Student: The target is a bacterial glycosyltransferase 2-like domain-containing protein.

Target sequence: MVSEFLVSVVIPVYNAEKFVERAIKSALAQAEVAEVIVVDDGFGDGAFDICAHMAAIEPKVKHIWHENRANHGAGAARNLGILHASYPYIAFLDADDYYLPNRFKHTKATFLNAPVIPPKNSHI

Starting minibinder: MSKKKRKKIAKLFLKKYKEIEKIKNPFKRYKKSLLLANNFASKYGIDFDFDQNNPGEEFFKFLLQ

Predicted starting complex, target first:
């Protein structure tokens, strides 16, 4: 049986013009990452344009934001990203941080080997 | 944060988390657990690593430390 471990990475972007491109690229570099959801919280003078450009050239990158600039901080941005996530595992990356190589190697192994039928483990 | 305050927050979290545990669809349950943990962490200023296979359970454990 083939089991797929695929990751949606949520990146809340708040005043991160200087860092956001590296954050996005570091997530894209991970083999397990199937989408990168950049949640623009309406702040940061150049970050929007960088995120928009990355979404235009990278099929895995989605650029979203709250309507009417309803910036409720990182928590609300994470929620919006969670709601848009399409893949079975959701990871969070701050826009001023970045992943090192093999970030999901251990996570993948734990996910695939876990006694993992979390719904059944919750019940059983 | 004080132990008394953590205990109060944990009781509130558990009440909501028990309802989420009733959800049969595992992906929906996972997302709702994550939303709940994120909402509590944001509301109470709690720094928690959400990169978890079982974020609701791990957040509850974190509150009880």
């Amino acid at each position: 049986m083939v089991s797929e471990f695929l990751v949606s990475v949520v990146i809340p972007v708040y005043n991160a013009e200087k860092f956001v491109e590296r954050a996005i690229k570091s997530a894209l570099a991970q083999a397990e990452v199937a989408e990168v959801i950049v949640v623009d919280d309406g702040f940061g003078d150049g970050a929007f344009d960088i995120c928009a450009h990355m979404a235009a050239i990278e099929p895995k990158v989605k650029h979203i934001w709250h309507e009417n600039r309803a910036n409720h901080g990182a928590g609300a941005a994470r929620n919006l990203g969670i709601l848009h996530a399409s893949y079975p595992y959701i990871a969070f990356l701050d826009a001023d941080d970045y992943y090192l190589p093999n970030r999901f190697k251990h996570t993948k192994a734990t996910f695939l080997n876990a006694p993992v039928i979390p719904p059944k483990n919750s019940h059983i | 944060m004080s132990k008394k305050k953590r205990k109060k927050i944990a009781k509130l979290f558990l009440k909501k988390y028990k309802e989420i545990e009733k959800i049969k669809n595992p992906f929906k349950r996972y997302k709702k657990s994550l939303l709940l943990a994120n909402n509590f962490a944001s509301k109470y200023g709690i720094d928690f690593d959400f990169d978890q296979n079982n974020p609701g359970e791990e957040f509850f454990k974190f509150l009880l430390q």

All structures and binding effects here are computed, not measured.

The first candidate is S42→M in the binder's second helix, where serine hydrogen-bonds to target R78. Is predicted binding up, down or flat?

Tutor: Flat. Methionine trades that bond for contact with target G75, apparently an even exchange. The start remains the working design.

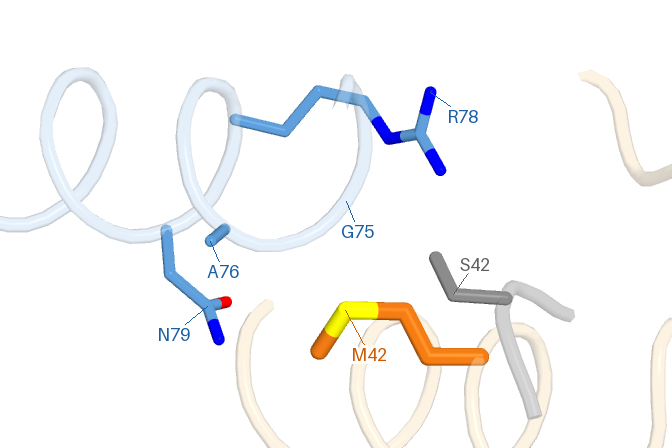
S42→M near target G75 and R78, with the old side chain gray, the new one orange and target residues blue. These views use one predicted model apiece and draw its polar contacts as dashes; the text goes by what most predictions agree on, which may be fewer bonds.

Student: Binder N38 hydrogen-bonds to target R78, N79 and the G75 backbone, while binder loop residue F50 rests against target F92. Is predicted binding worse or better with N38→Q and F50→L?

Tutor: Worse, with no reliable placement of the binder. Glutamine may be too long for asparagine's bonding network, but this pair cannot separate the mutations.

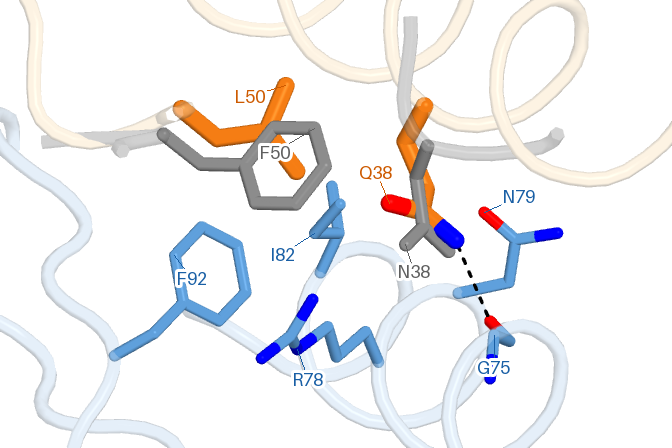
N38→Q and F50→L with target G75, R78, N79 and F92.

Student: Binder K24 has no lasting target contact. K31, in helix two, lies against target I82 and hydrogen-bonds to the I82 and A85 backbones. Is predicted binding better after K24→E and K31→A, or not?

Tutor: It's worse. Glutamate stays unengaged, alanine only grazes target I82 and I90, and the binder shifts. I suspect the lost lysine bonds, though both mutations could contribute.

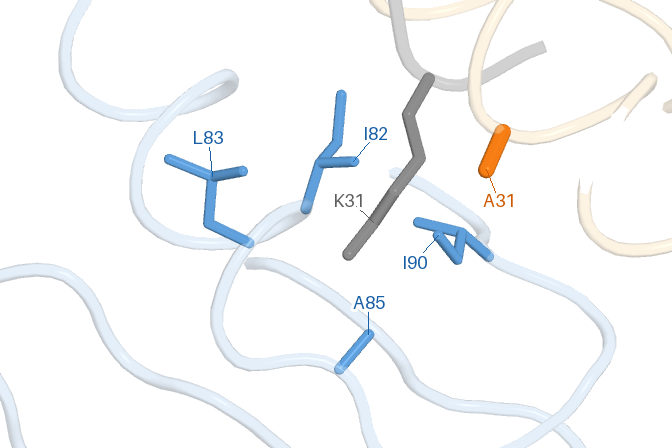
K31→A with target I82, A85 and I90.

Student: Binder loop residue N53 brushes target Y89, T110 and F111. A colleague expects N53→P to weaken binding. Do the predictions agree?

Tutor: No, they are comparable. Proline just brushes Y89, and asparagine probably had little to lose.

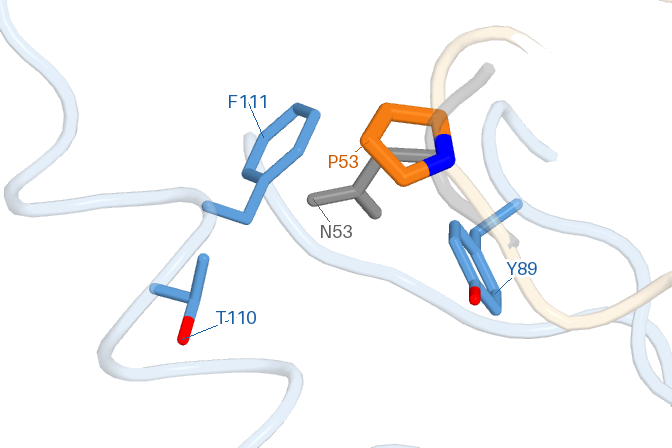
N53→P with target Y89, T110 and F111.

Student: Would the binder be predicted to bind better or worse after F50→D, at the contact with target F92?

Tutor: Far worse, and its placement becomes uncertain. A charged carboxylate is probably a poor partner for that hydrophobic ring.

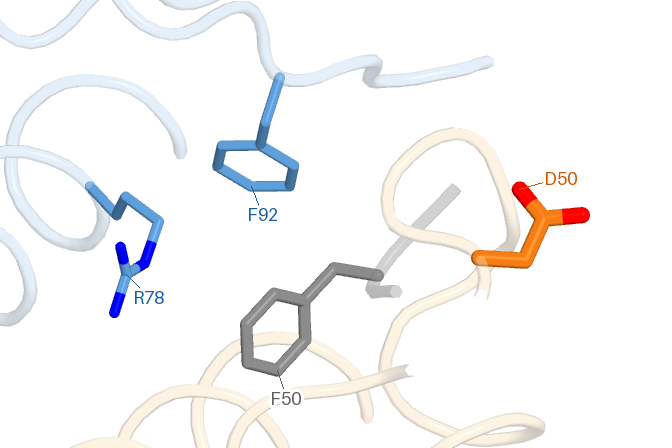
F50→D near target R78 and F92, with the variant overlaid on the earlier pose.

Student: Binder N39 and S42 hydrogen-bond to target N79 and R78, respectively. Is N39→S with S42→D deleterious to predicted binding?

Tutor: No, it is neutral. Serine keeps the N79 bond, while aspartate meets target G75 instead of R78. Position 42's bond again seems dispensable.

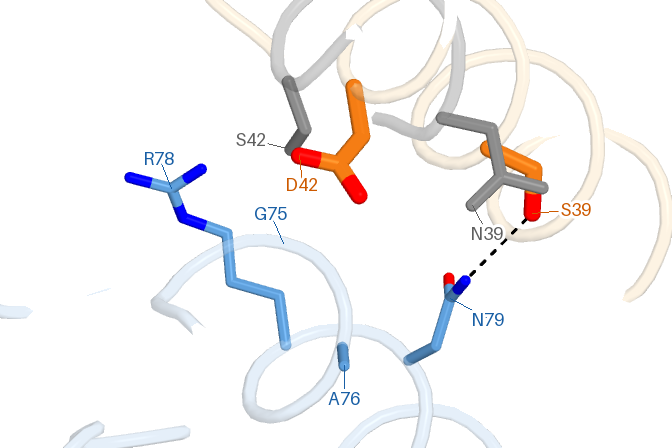
N39→S and S42→D with target G75, R78 and N79.

Student: Binder P26, early in helix two, makes no persistent target contact. Is predicted binding up, down or flat after P26→M?

Tutor: Flat. Methionine finds no partner either, which likely explains it.

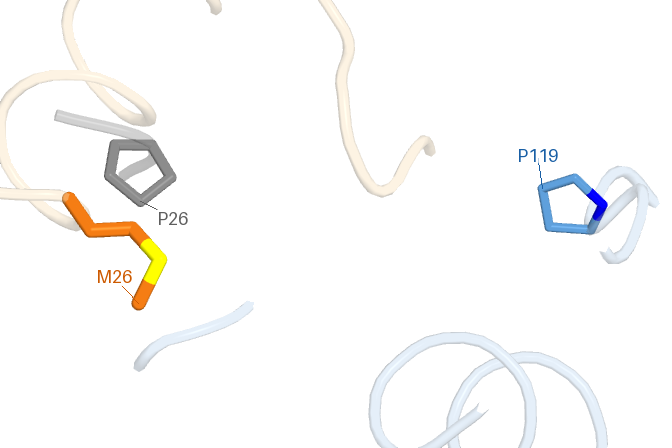
P26→M with target P119.

Student: Next along that helix, F27 sits against target Y87 and P88. Is predicted binding worse or better with F27→Y?

Tutor: Neither. Tyrosine keeps only P88, and binder D51 loses its backbone bond to target Y89, seemingly at little cost.

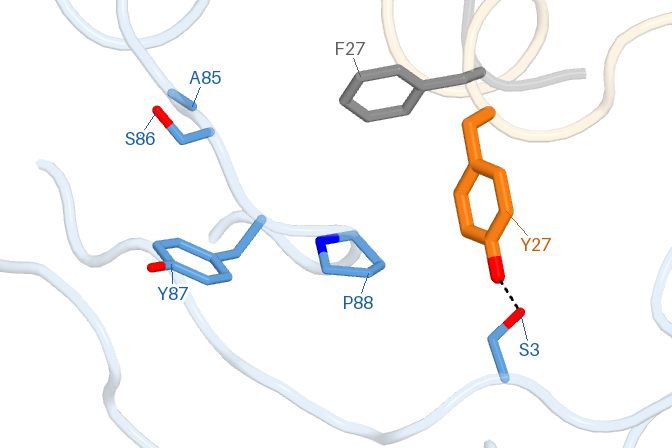
F27→Y with target Y87 and P88.

Student: Binder K31 both touches target I82 and bonds to the nearby backbone. Is predicted binding better after K31→M, or not?

Tutor: It's worse. Methionine preserves the I82 contact but has no amino group to donate hydrogen bonds, suggesting that hydrophobic contact alone is insufficient.

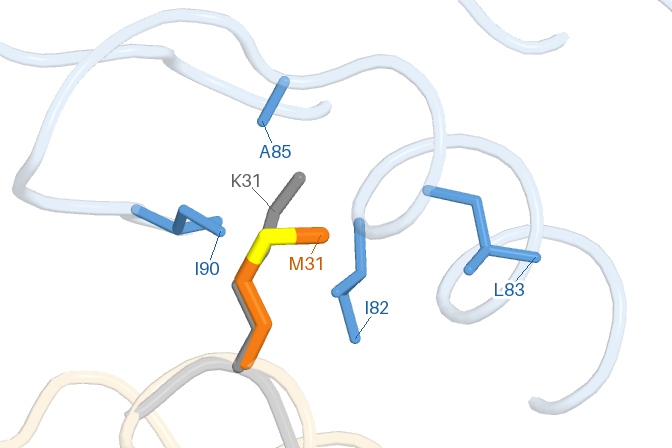
K31→M with target I82 and A85.

Student: E21→V changes an unengaged residue in the binder's first helix, and K31→H replaces that same lysine. My colleague thinks the pair binds more poorly. Is that the prediction?

Tutor: Yes. Valine grazes target V116, while histidine moves to target I90 and the P88 backbone. The binder shifts, and its D51 and Q52 lose their backbone bonds to target Y89. Histidine may be too short for lysine's role, though its effect is not isolated.

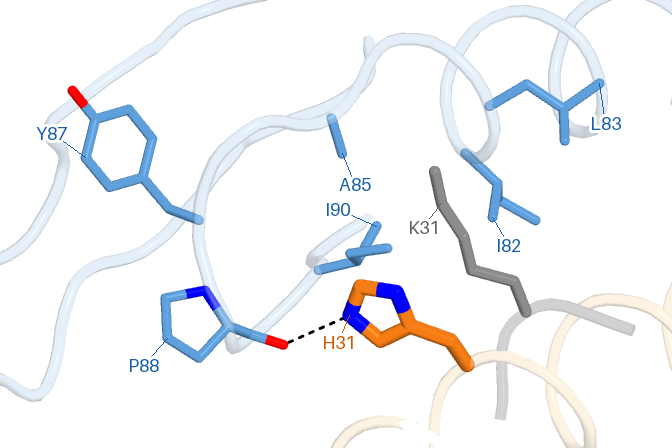
K31→H with target I82, A85, P88 and I90.

Student: Binder S42 bonds to target R78, and N53 skims target Y89, T110 and F111. Would modelled binding be better or worse after S42→Y and N53→Y?

Tutor: Worse. Y42 meets target G75, and Y53 lies against target T110, F111 and A114. These added contacts don't explain the decline, and either mutation could be responsible.

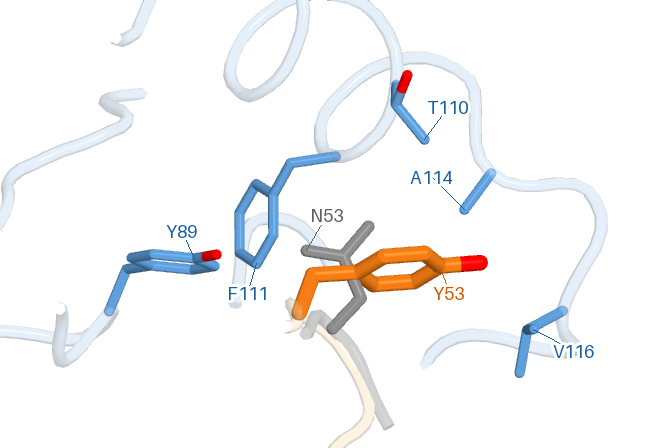
N53→Y with target Y89, T110, F111 and A114.

Student: K31→R keeps the binder's positive charge beside target I82 and A85. Is it deleterious to predicted binding?

Tutor: Yes. Arginine retains both backbone bonds and adds one to target Y87, but leans on target I90 instead of I82. Lysine's slimmer shape may be what lets it bond and nestle against I82 together.

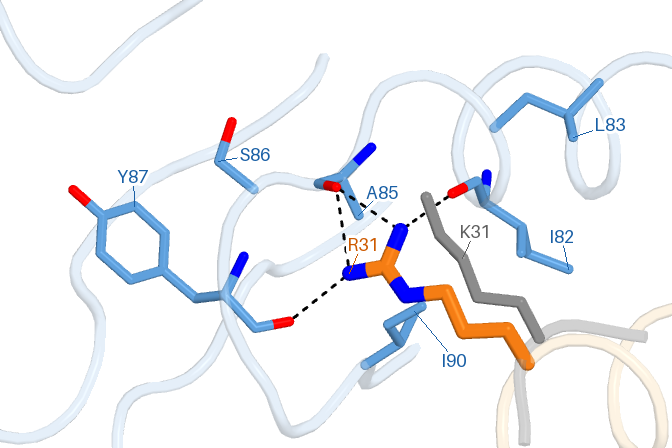
K31→R with target I82, A85, Y87 and I90.

Student: Binder N39 bonds to target N79. Binder loop residue D51 touches target A91, hydrogen-bonds to Y89 and F92, and forms a salt bridge with R103. Is predicted binding up, down or flat after N39→D and D51→E?

Tutor: Down. Most contacts survive, but binder residues 51 and 52 both lose their backbone bonds to Y89. The longer glutamate may displace the loop, although the new charge at 39 could also matter.

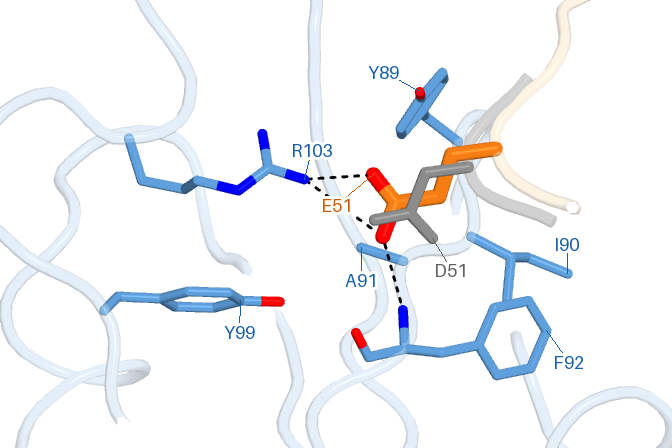
D51→E with target Y89, A91, F92 and R103.

Student: Is predicted binding worse or better with F27→H, where the binder meets target Y87 and P88?

Tutor: Better, so this becomes the working design. Histidine keeps only P88, as tyrosine did, so contacts don't explain the gain. Perhaps a smaller polar ring suits this spot.

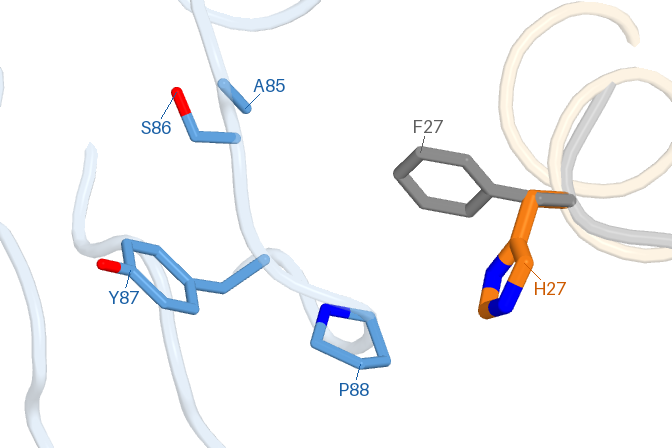
F27→H with target Y87 and P88.

Student: Binder F50 still rests against target F92. With H27 in place, is predicted binding better after F50→L, or not?

Tutor: Far better, and we carry it forward. Leucine keeps the F92 contact, perhaps fitting more comfortably while staying hydrophobic. That casts suspicion on N38→Q in the earlier pair, although that candidate also lacked H27.

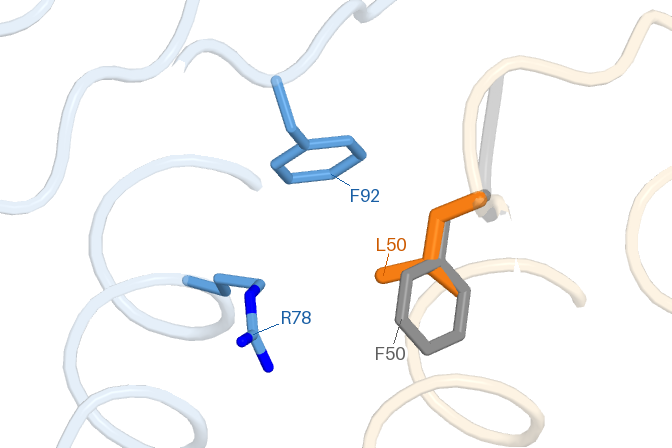
F50→L with target R78 and F92.

Student: Binder D51 has its salt bridge to target R103 and contacts along Y89, A91 and F92, while N53 only skims Y89, T110 and F111. My colleague expects D51→N with N53→L to bind more poorly. Do the predictions agree?

Tutor: No, they indicate stronger binding, and both join the working design. Asparagine gives up R103 and A91 but keeps the Y89 and F92 bonds. Leucine settles against target Y89, T107, T110 and F111, and binder E57 reaches target I124. Covering that patch plausibly helps, but neither mutation can take sole credit.

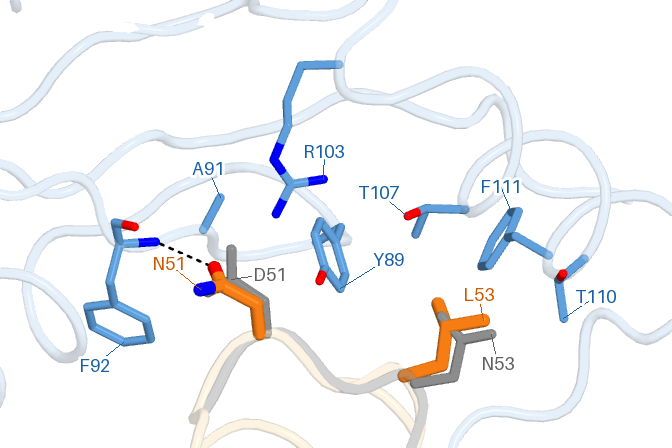
D51→N and N53→L with target Y89, F92, R103, T107, T110 and F111.

Student: Binder E21 now grazes target K120, N121 and S122. Would predicted binding be better or worse after E21→M?

Tutor: Neither, so E21 stays. Methionine merely brushes target P119, suggesting a peripheral position.

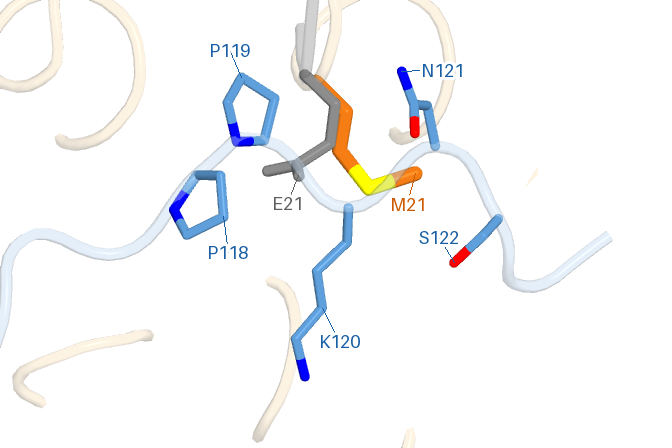
E21→M with target P119, K120, N121 and S122.

Student: Binder L53 lies against target Y89, T107, T110 and F111. Is L53→Y deleterious to predicted binding?

Tutor: Yes. Tyrosine keeps only F111, and a new bond from binder E57 to target N121 doesn't compensate. The ring probably fits this patch less well than leucine, consistent with the earlier pair containing Y53.

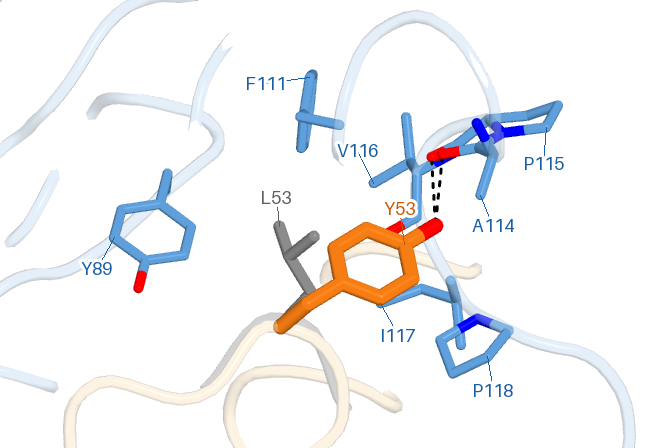
L53→Y with target Y89 and F111.

Student: Which design is best overall?

Tutor: The one carrying F27→H, F50→L, D51→N and N53→L. It is predicted to bind far better than the start, with a confidently modelled interface.

Final sequence: MSKKKRKKIAKLFLKKYKEIEKIKNPHKRYKKSLLLANNFASKYGIDFDLNQLNPGEEFFKFLLQ

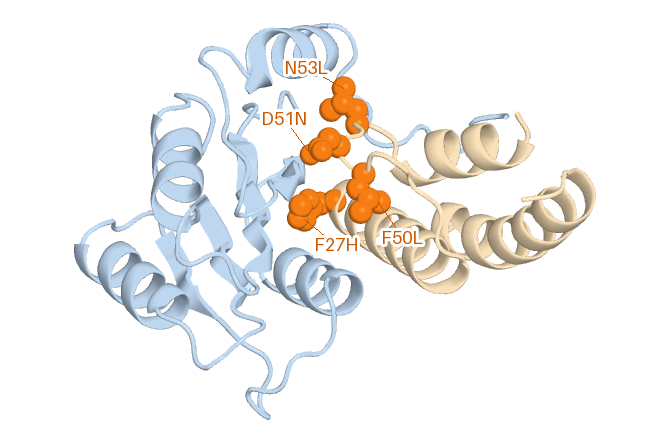
The final complex, with the target pale blue, the binder pale orange and the changed side chains as orange spheres.

Student: So what does this target want from a binder?

Tutor: The predictions favor a helix and a loop working together. On the binder's helix, they favor histidine at 27 against target P88, and lysine at 31, touching target I82 while bonding to the nearby backbone. Binder Y30, L34 and L35 cover a largely hydrophobic surface including target I82, L83, I90 and F92, though they were never varied. Binder N38 and N39 supply hydrogen bonds around target N79, and N38 looks worth keeping.

In the binder's loop, the predictions favor leucine at 50 against target F92, and asparagine at 51 paired with leucine at 53, which covers target Y89, T107, T110 and F111. Backbone bonds to Y89 persist in the best design, while the R103 salt bridge appears dispensable.

They disfavor aspartate at binder position 50, tyrosine at 53 and every tested replacement of K31, even arginine. Positions 21, 26 and 42 show little to gain. Fit appears to matter more than added bulk or extra hydrogen bonds.